The target is an archease domain-containing protein. Its binding site combines a helical face rich in acidic residues with neighbouring strands and loops.

Target sequence: MRHNVSGHRSVPHTADLRIEAWAPTRNGCIRQAVLGTVESFLDTSSATAQQTRRRRITANRDDDLLVAALEEVIYLLETTGQAPADLRLSEADGGVDMTLEMIDAGAVAQVGAVPKAVSLNDLCLVRDEHGWQCSVTLDV

Starting binder, a helical miniprotein of 64 residues: NREAQRAYLRALRERYEAQLERRFGADNPRVQEVIRELQALPDNYQEIVARFIRGMRELEPAER

The two are predicted to dock like this:
Amino acid sequence: MRHNVSGHRSVPHTADLRIEAWAPTRNGCIRQAVLGTVESFLDTSSATAQQTRRRRITANRDDDLLVAALEEVIYLLETTGQAPADLRLSEADGGVDMTLEMIDAGAVAQVGAVPKAVSLNDLCLVRDEHGWQCSVTLDV
Amino acid sequence: NREAQRAYLRALRERYEAQLERRFGADNPRVQEVIRELQALPDNYQEIVARFIRGMRELEPAER
């Protein structure tokens, strides 16, 4: 149609999603970040967990624990089709144990773009006088 | 299945490589070294994530 004119342009190729979360404890904050990630793309309000999975996450830094926890959730989604509708974190040697209450992601409504990876831009997980807060950016 | 896992891990490496280049510069020889190490790892999810995290920390400017 208009092929006798040369041209180019840059097209945005990624959509980013930012999750902010807070809690009185570090593990509570990580939990809220996981829930925020899942709820950004799945309507979990009426879902019933079908399976419990346990995963150990090790890392040397608090913010690395956050990244590893979120990447584990994305990995489970991609390899099993399941996502956690709820979870608990407990202390473990060298990190945390996540106990994940999994739902079938294909059985609930998708309400947003599916996360593909964690971006480390603007990543933080910090404690202040009011508790713990974090932010994380997801590639979708 | 193993093919789906391999495809996922290939895509993950590519996203990590792009993040490293975007943040620290594709012309940086230390960035290219981390990328080569990511490419050489076996298809093990946790090793790939751990190497990426370590690479980001190694490439960050030191505070003195």

All structures and outcomes described here were computed, and none was measured.

The starting binder met the target through its first and third helices. Helix 1 reached from target Y75 and E78 to the stretch between K116 and N121, while helix 3 ran from target Y75 towards D63 and R61 and also covered L120. Each candidate was made from the current lead, initially this starting design, and compared with it.

## Candidate 1: Y16N

Binder Y16, in helix 1, lay against target E71 and hydrogen-bonded to it. With asparagine there, predicted affinity was far lower. No reliable complex emerged, but the shorter side chain probably could not reach the glutamate.

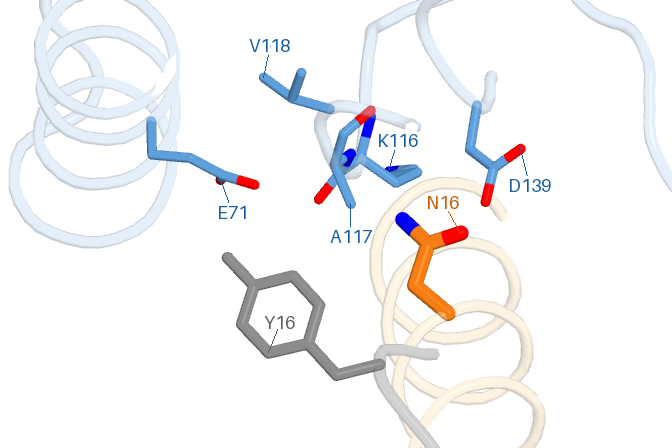
Y16N laid onto the earlier design's pose near target E71, A117 and V118, with the old side chain gray, the new one orange and target residues blue. Dashes in these pictures mark polar contacts in a single prediction; the text goes by what most predictions agree on, which may be fewer bonds.

## Candidate 2: Y45H

In helix 3, binder Y45 rested on target E71, E72 and Y75 and hydrogen-bonded to the backbone of both glutamates. The calculation strongly favored histidine, and this became the current lead. H45 kept the contact with Y75 and bonded to the E72 side chain, while binder Q46 gained hydrogen bonds to target E72 and the backbone of target R56. A smaller polar residue may have let this end of the helix settle into a better fit.

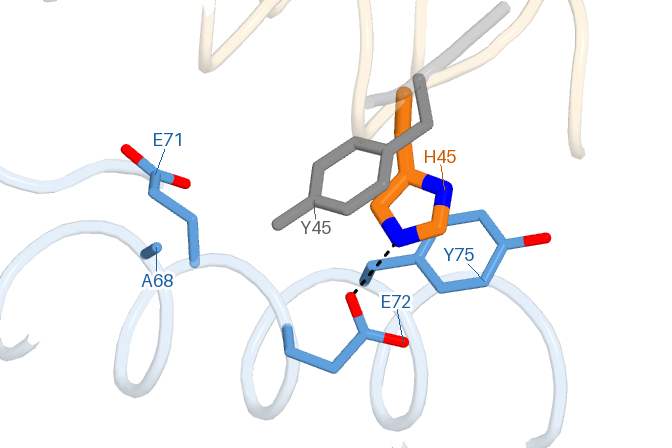
Y45H beside target E71, E72 and Y75.

## Candidate 3: Q46W

Tryptophan replaced the binder glutamine that now bridged target R56 and E72. Computed binding went down. W46 leaned on target T58 and made neither hydrogen bond, which suggests that added bulk was a poor exchange for the amide.

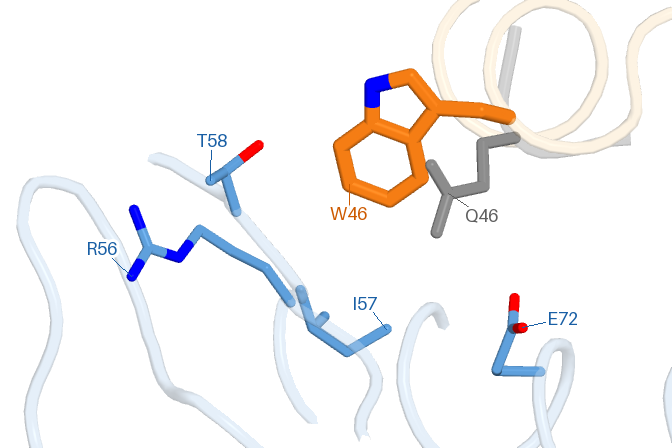
Q46W among target R56, T58 and E72.

## Candidate 4: Y16F/R57M

Binder Y16 hydrogen-bonded to target E71, and binder R57, in helix 3, formed salt bridges with target D63 and D64 despite lying close to the positive R61. The pair was predicted to be severely damaging, and the binder could not be placed with confidence. Losing the hydroxyl, the charge or both could explain this.

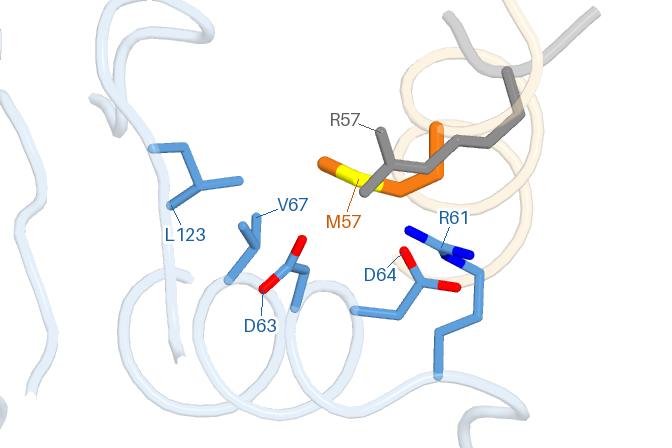
R57M near target R61, D63 and D64.

## Candidate 5: L12S

Binder L12, in helix 1, only grazed target E71 and A117. Serine was predicted to be very harmful and left the binding mode uncertain. Such light contacts do not explain the loss; perhaps the leucine supports the binder's own helical packing.

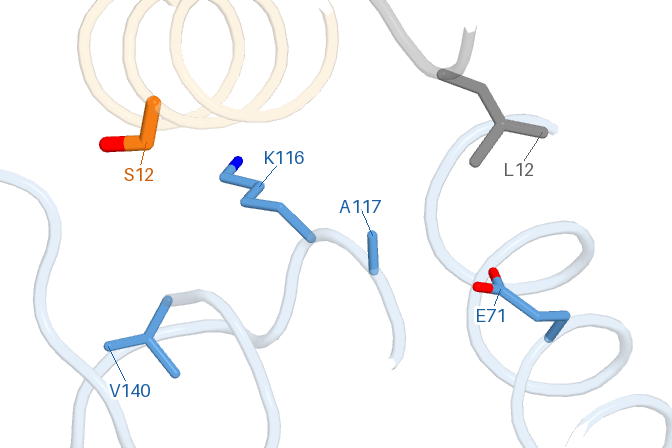
L12S superimposed on the earlier pose, near target E71, K116 and A117.

## Candidate 6: Y8N/L12M

These helix 1 mutations replaced Y8, which lay across target Y75 and E78, and the lightly engaged L12. Predicted affinity was much lower. N8 touched target T79 instead, and M12 merely brushed Y75. Further along, binder R15 lost a salt bridge to target D139, and binder Q19 lost its bond to the target L120 backbone. The helix may have shifted without the aromatic ring, though neither mutation can be blamed alone.

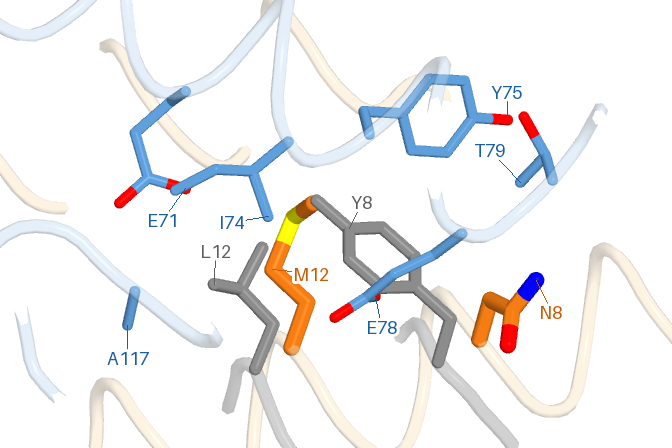
Y8N/L12M with target E71, Y75, E78 and T79.

## Candidate 7: H45N

Binder H45 hydrogen-bonded to target E72 and sat against Y75. Asparagine was predicted to be tolerated, with essentially no change, and the current lead kept histidine. N45 made both of the same contacts, consistent with a preference here for a compact hydrogen-bonding group, with or without a ring.

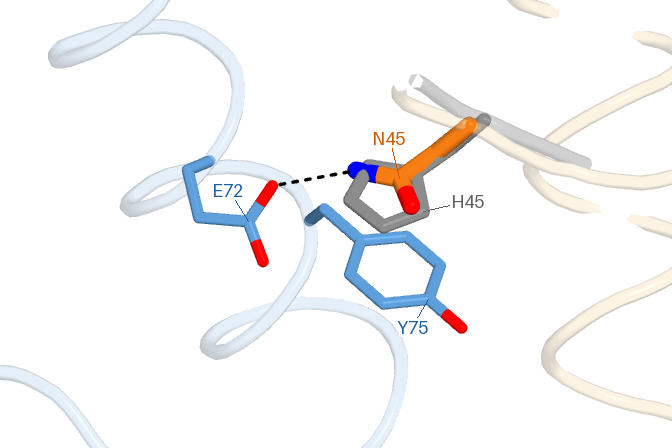
H45N next to target E72 and Y75.

## Candidate 8: M56L

Binder M56, in helix 3, covered L120 in a target loop. Computed binding went down sharply with leucine, and no dependable pose was found. Since both residues are hydrophobic, the likelier problem was leucine's shorter, branched shape.

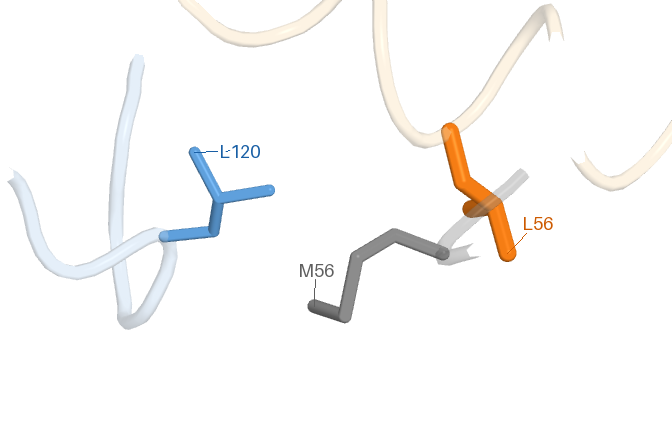
M56L overlaid on the earlier pose beside target L120.

## Candidate 9: A11R/I53L

Binder A11, in helix 1, had no consistent partner, while I53, in helix 3, contacted target D64 and V67. Together the mutations were predicted to be advantageous, and both joined H45 in the current lead. R11 formed a salt bridge with target E78, and L53 added target L120 to the existing contacts. Either gain could have outweighed the losses elsewhere, which included the bridge from binder R15 to target D139.

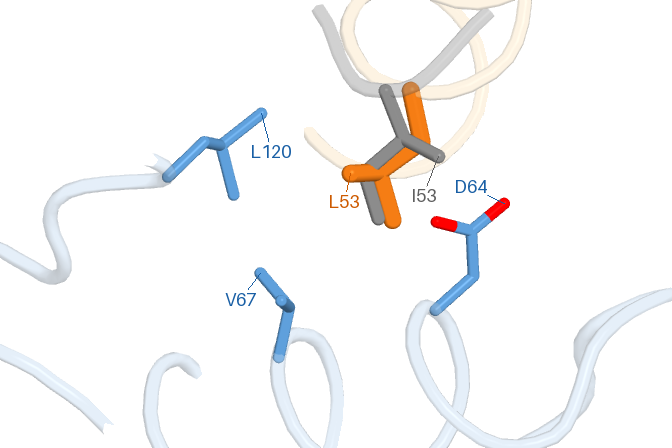
I53L against target D64, V67 and L120.

## Candidate 10: H45Y/V49A

This candidate restored tyrosine at binder position 45, where histidine engaged target E72 and Y75, and trimmed binder V49, which sat on target A68 and E71. The calculation strongly disfavored it and gave no trustworthy complex. That agrees with the earlier preference for histidine, although lost valine packing may have contributed.

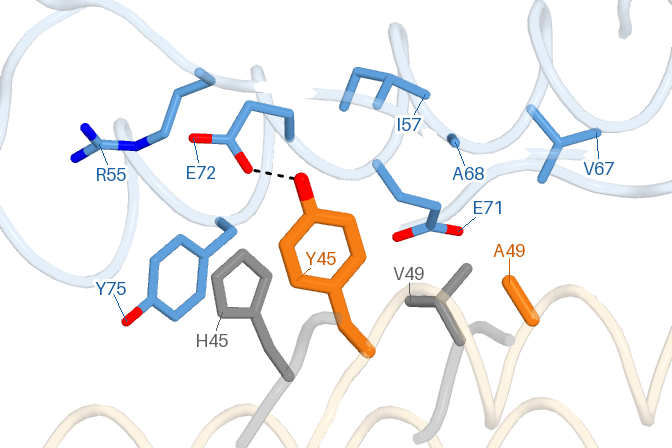
H45Y/V49A facing target A68, E71, E72 and Y75.

## Candidate 11: Q46W

Tryptophan was now tried alongside R11 and L53, with binder Q46 still bonded to target E72 and the R56 backbone. Predicted affinity was far lower. W46 made only glancing contact with target R56, again pointing to the value of the glutamine's hydrogen bonds.

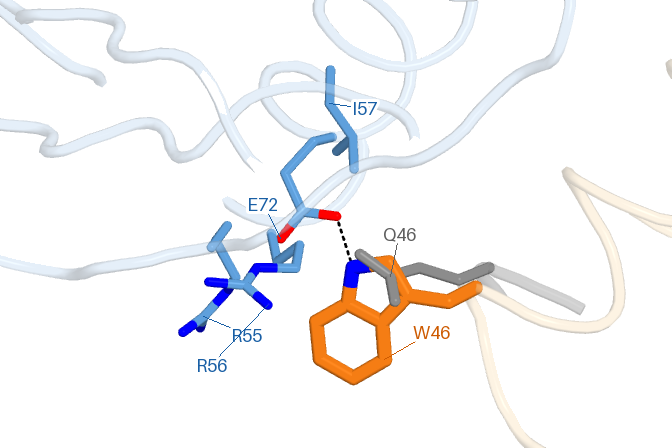
Q46W near target R55, R56 and E72.

## Candidate 12: L53I

Binder L53, which touched target D64, V67 and L120, went back to isoleucine while R11 stayed. The reversal was predicted to be highly damaging, leaving no well-defined pose. Leucine therefore mattered in this background, possibly through its reach to L120. The contacts do not explain the size of the loss, since earlier designs had docked with isoleucine.

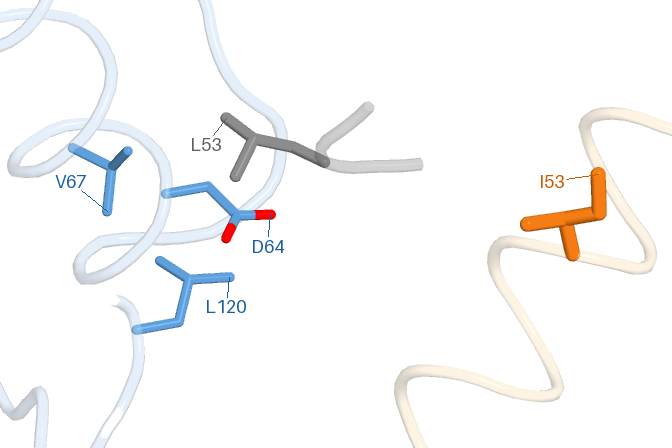
L53I placed on the earlier pose, with target D64, V67 and L120.

## Candidate 13: F52W

Binder F52, in helix 3, also rested on target L120. Enlarging it to tryptophan was predicted to be harmless but no improvement, so phenylalanine stayed. W52 kept L120 and added target V67, while binder R15 regained its bridge to target D139. There seemed to be room for a larger ring, without any net benefit.

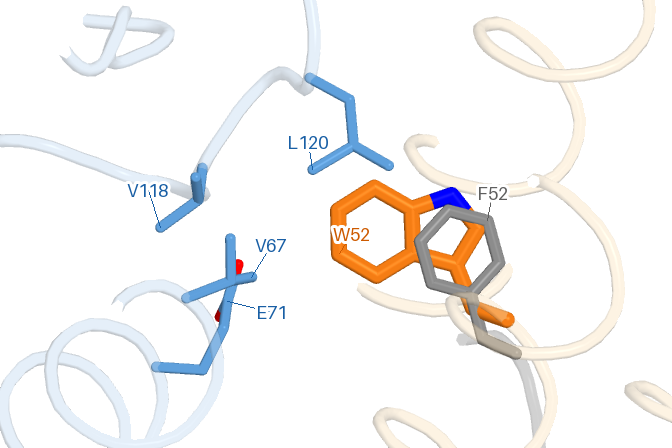
F52W beside target V67, V118 and L120.

## Candidate 14: V49Y/F52V

Binder V49, over target A68 and E71, was enlarged, while F52, over target L120, was reduced. Computed binding went down. Y49 kept the valine's partners, but V52 scarcely reached L120. Uncovering that leucine is a plausible cause, although the mutations were not tested separately.

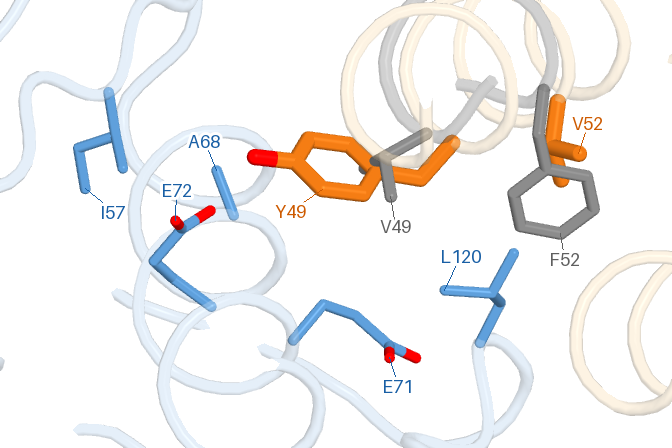
V49Y/F52V with target A68, E71 and L120.

## Candidate 15: M56Y

Tyrosine replaced the binder methionine lying on target L120. Predicted affinity was higher, and Y56 was carried into the current lead. The ring kept the same partner, while binder Q5 and L9 gained packing against target Y75, and binder R15 against target K116. A long, flat side chain may cover L120 better than methionine, whereas the shorter leucine may have fallen short.

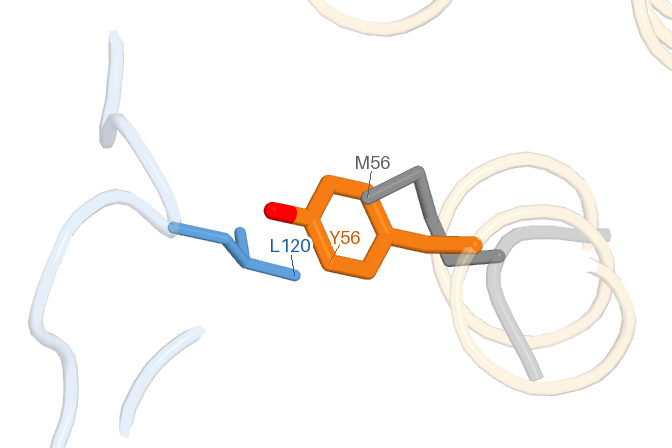
M56Y next to target L120.

## Candidate 16: A4R/Q5E

Near the start of helix 1, binder A4 had no regular contact, while Q5 hydrogen-bonded to target Y75 and lay against Y75 and T79. Computed binding was about the same, and neither mutation was kept. R4 reached target T79, and E5 reproduced the glutamine's contacts, which probably explains why so little changed.

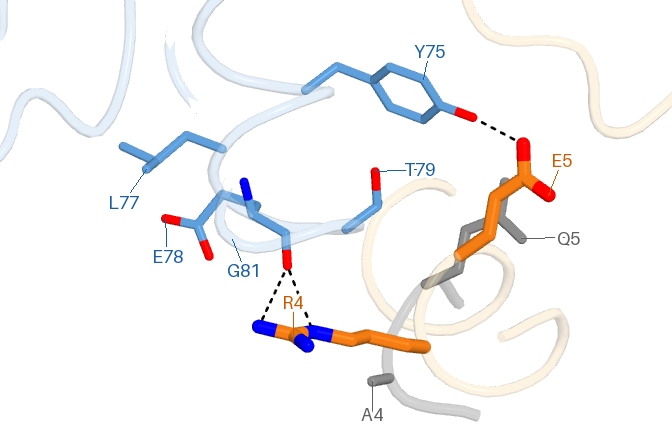
A4R/Q5E near target Y75, E78 and T79.

## Candidate 17: A4R

The unengaged binder A4 was then changed on its own. Arginine was predicted to be tolerated, with no real gain, and was not adopted. It again touched target T79, while binder L9 lost contact with target Y75. This peripheral position appeared to contribute little.

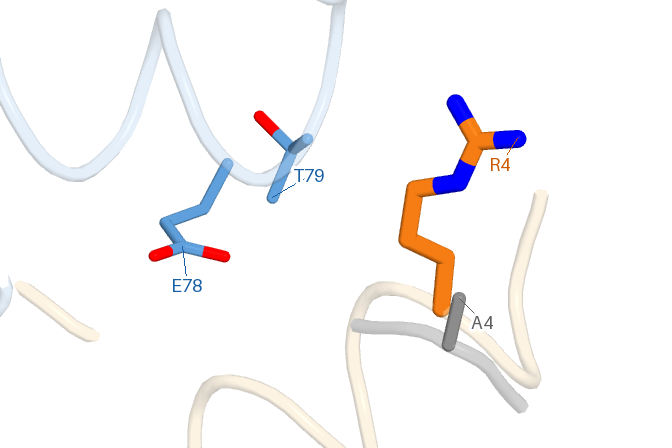
A4R beside target E78 and T79.

## What this target wants

The best design overall was candidate 15, carrying A11R/Y45H/I53L/M56Y. Its interface was modelled with confidence, and its predicted affinity was far higher than that of the starting binder.

Final sequence: NREAQRAYLRRLRERYEAQLERRFGADNPRVQEVIRELQALPDNHQEIVARFLRGYRELEPAER

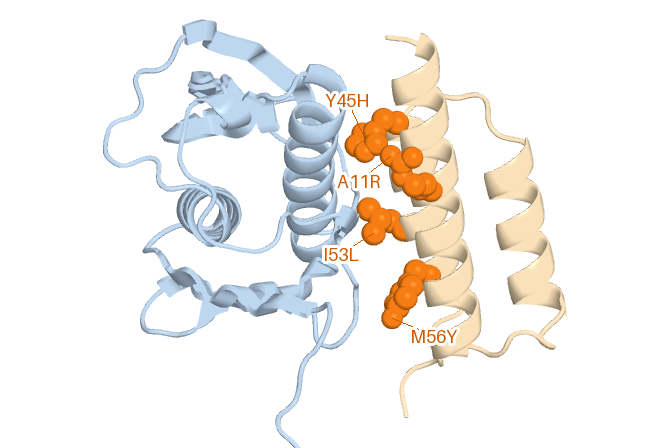
The final complex, with the target pale blue, the binder pale orange and the side chains of A11R/Y45H/I53L/M56Y as orange spheres.

The predictions favor well-shaped hydrophobic cover around target V67 and L120. On the binder, that means phenylalanine or tryptophan at 52, leucine at 53 and tyrosine at 56. Around target E72 they favor compact hydrogen-bonding groups, with histidine or asparagine at binder position 45 and glutamine at 46. In helix 1, they support keeping L12, and Y16 for its bond to target E71.

The best model also paired binder R11 with target E78 and binder R57 with target D63 and D64, and it used binder Y8 and V49 for packing. These positions were changed only in pairs, so their individual worth is less certain.

The calculations argue against short polar residues at binder positions 12 and 16, tyrosine at 45 and tryptophan at 46. They also warn against treating hydrophobic residues as interchangeable near target L120, where both M56L and L53I sharply lowered predicted affinity.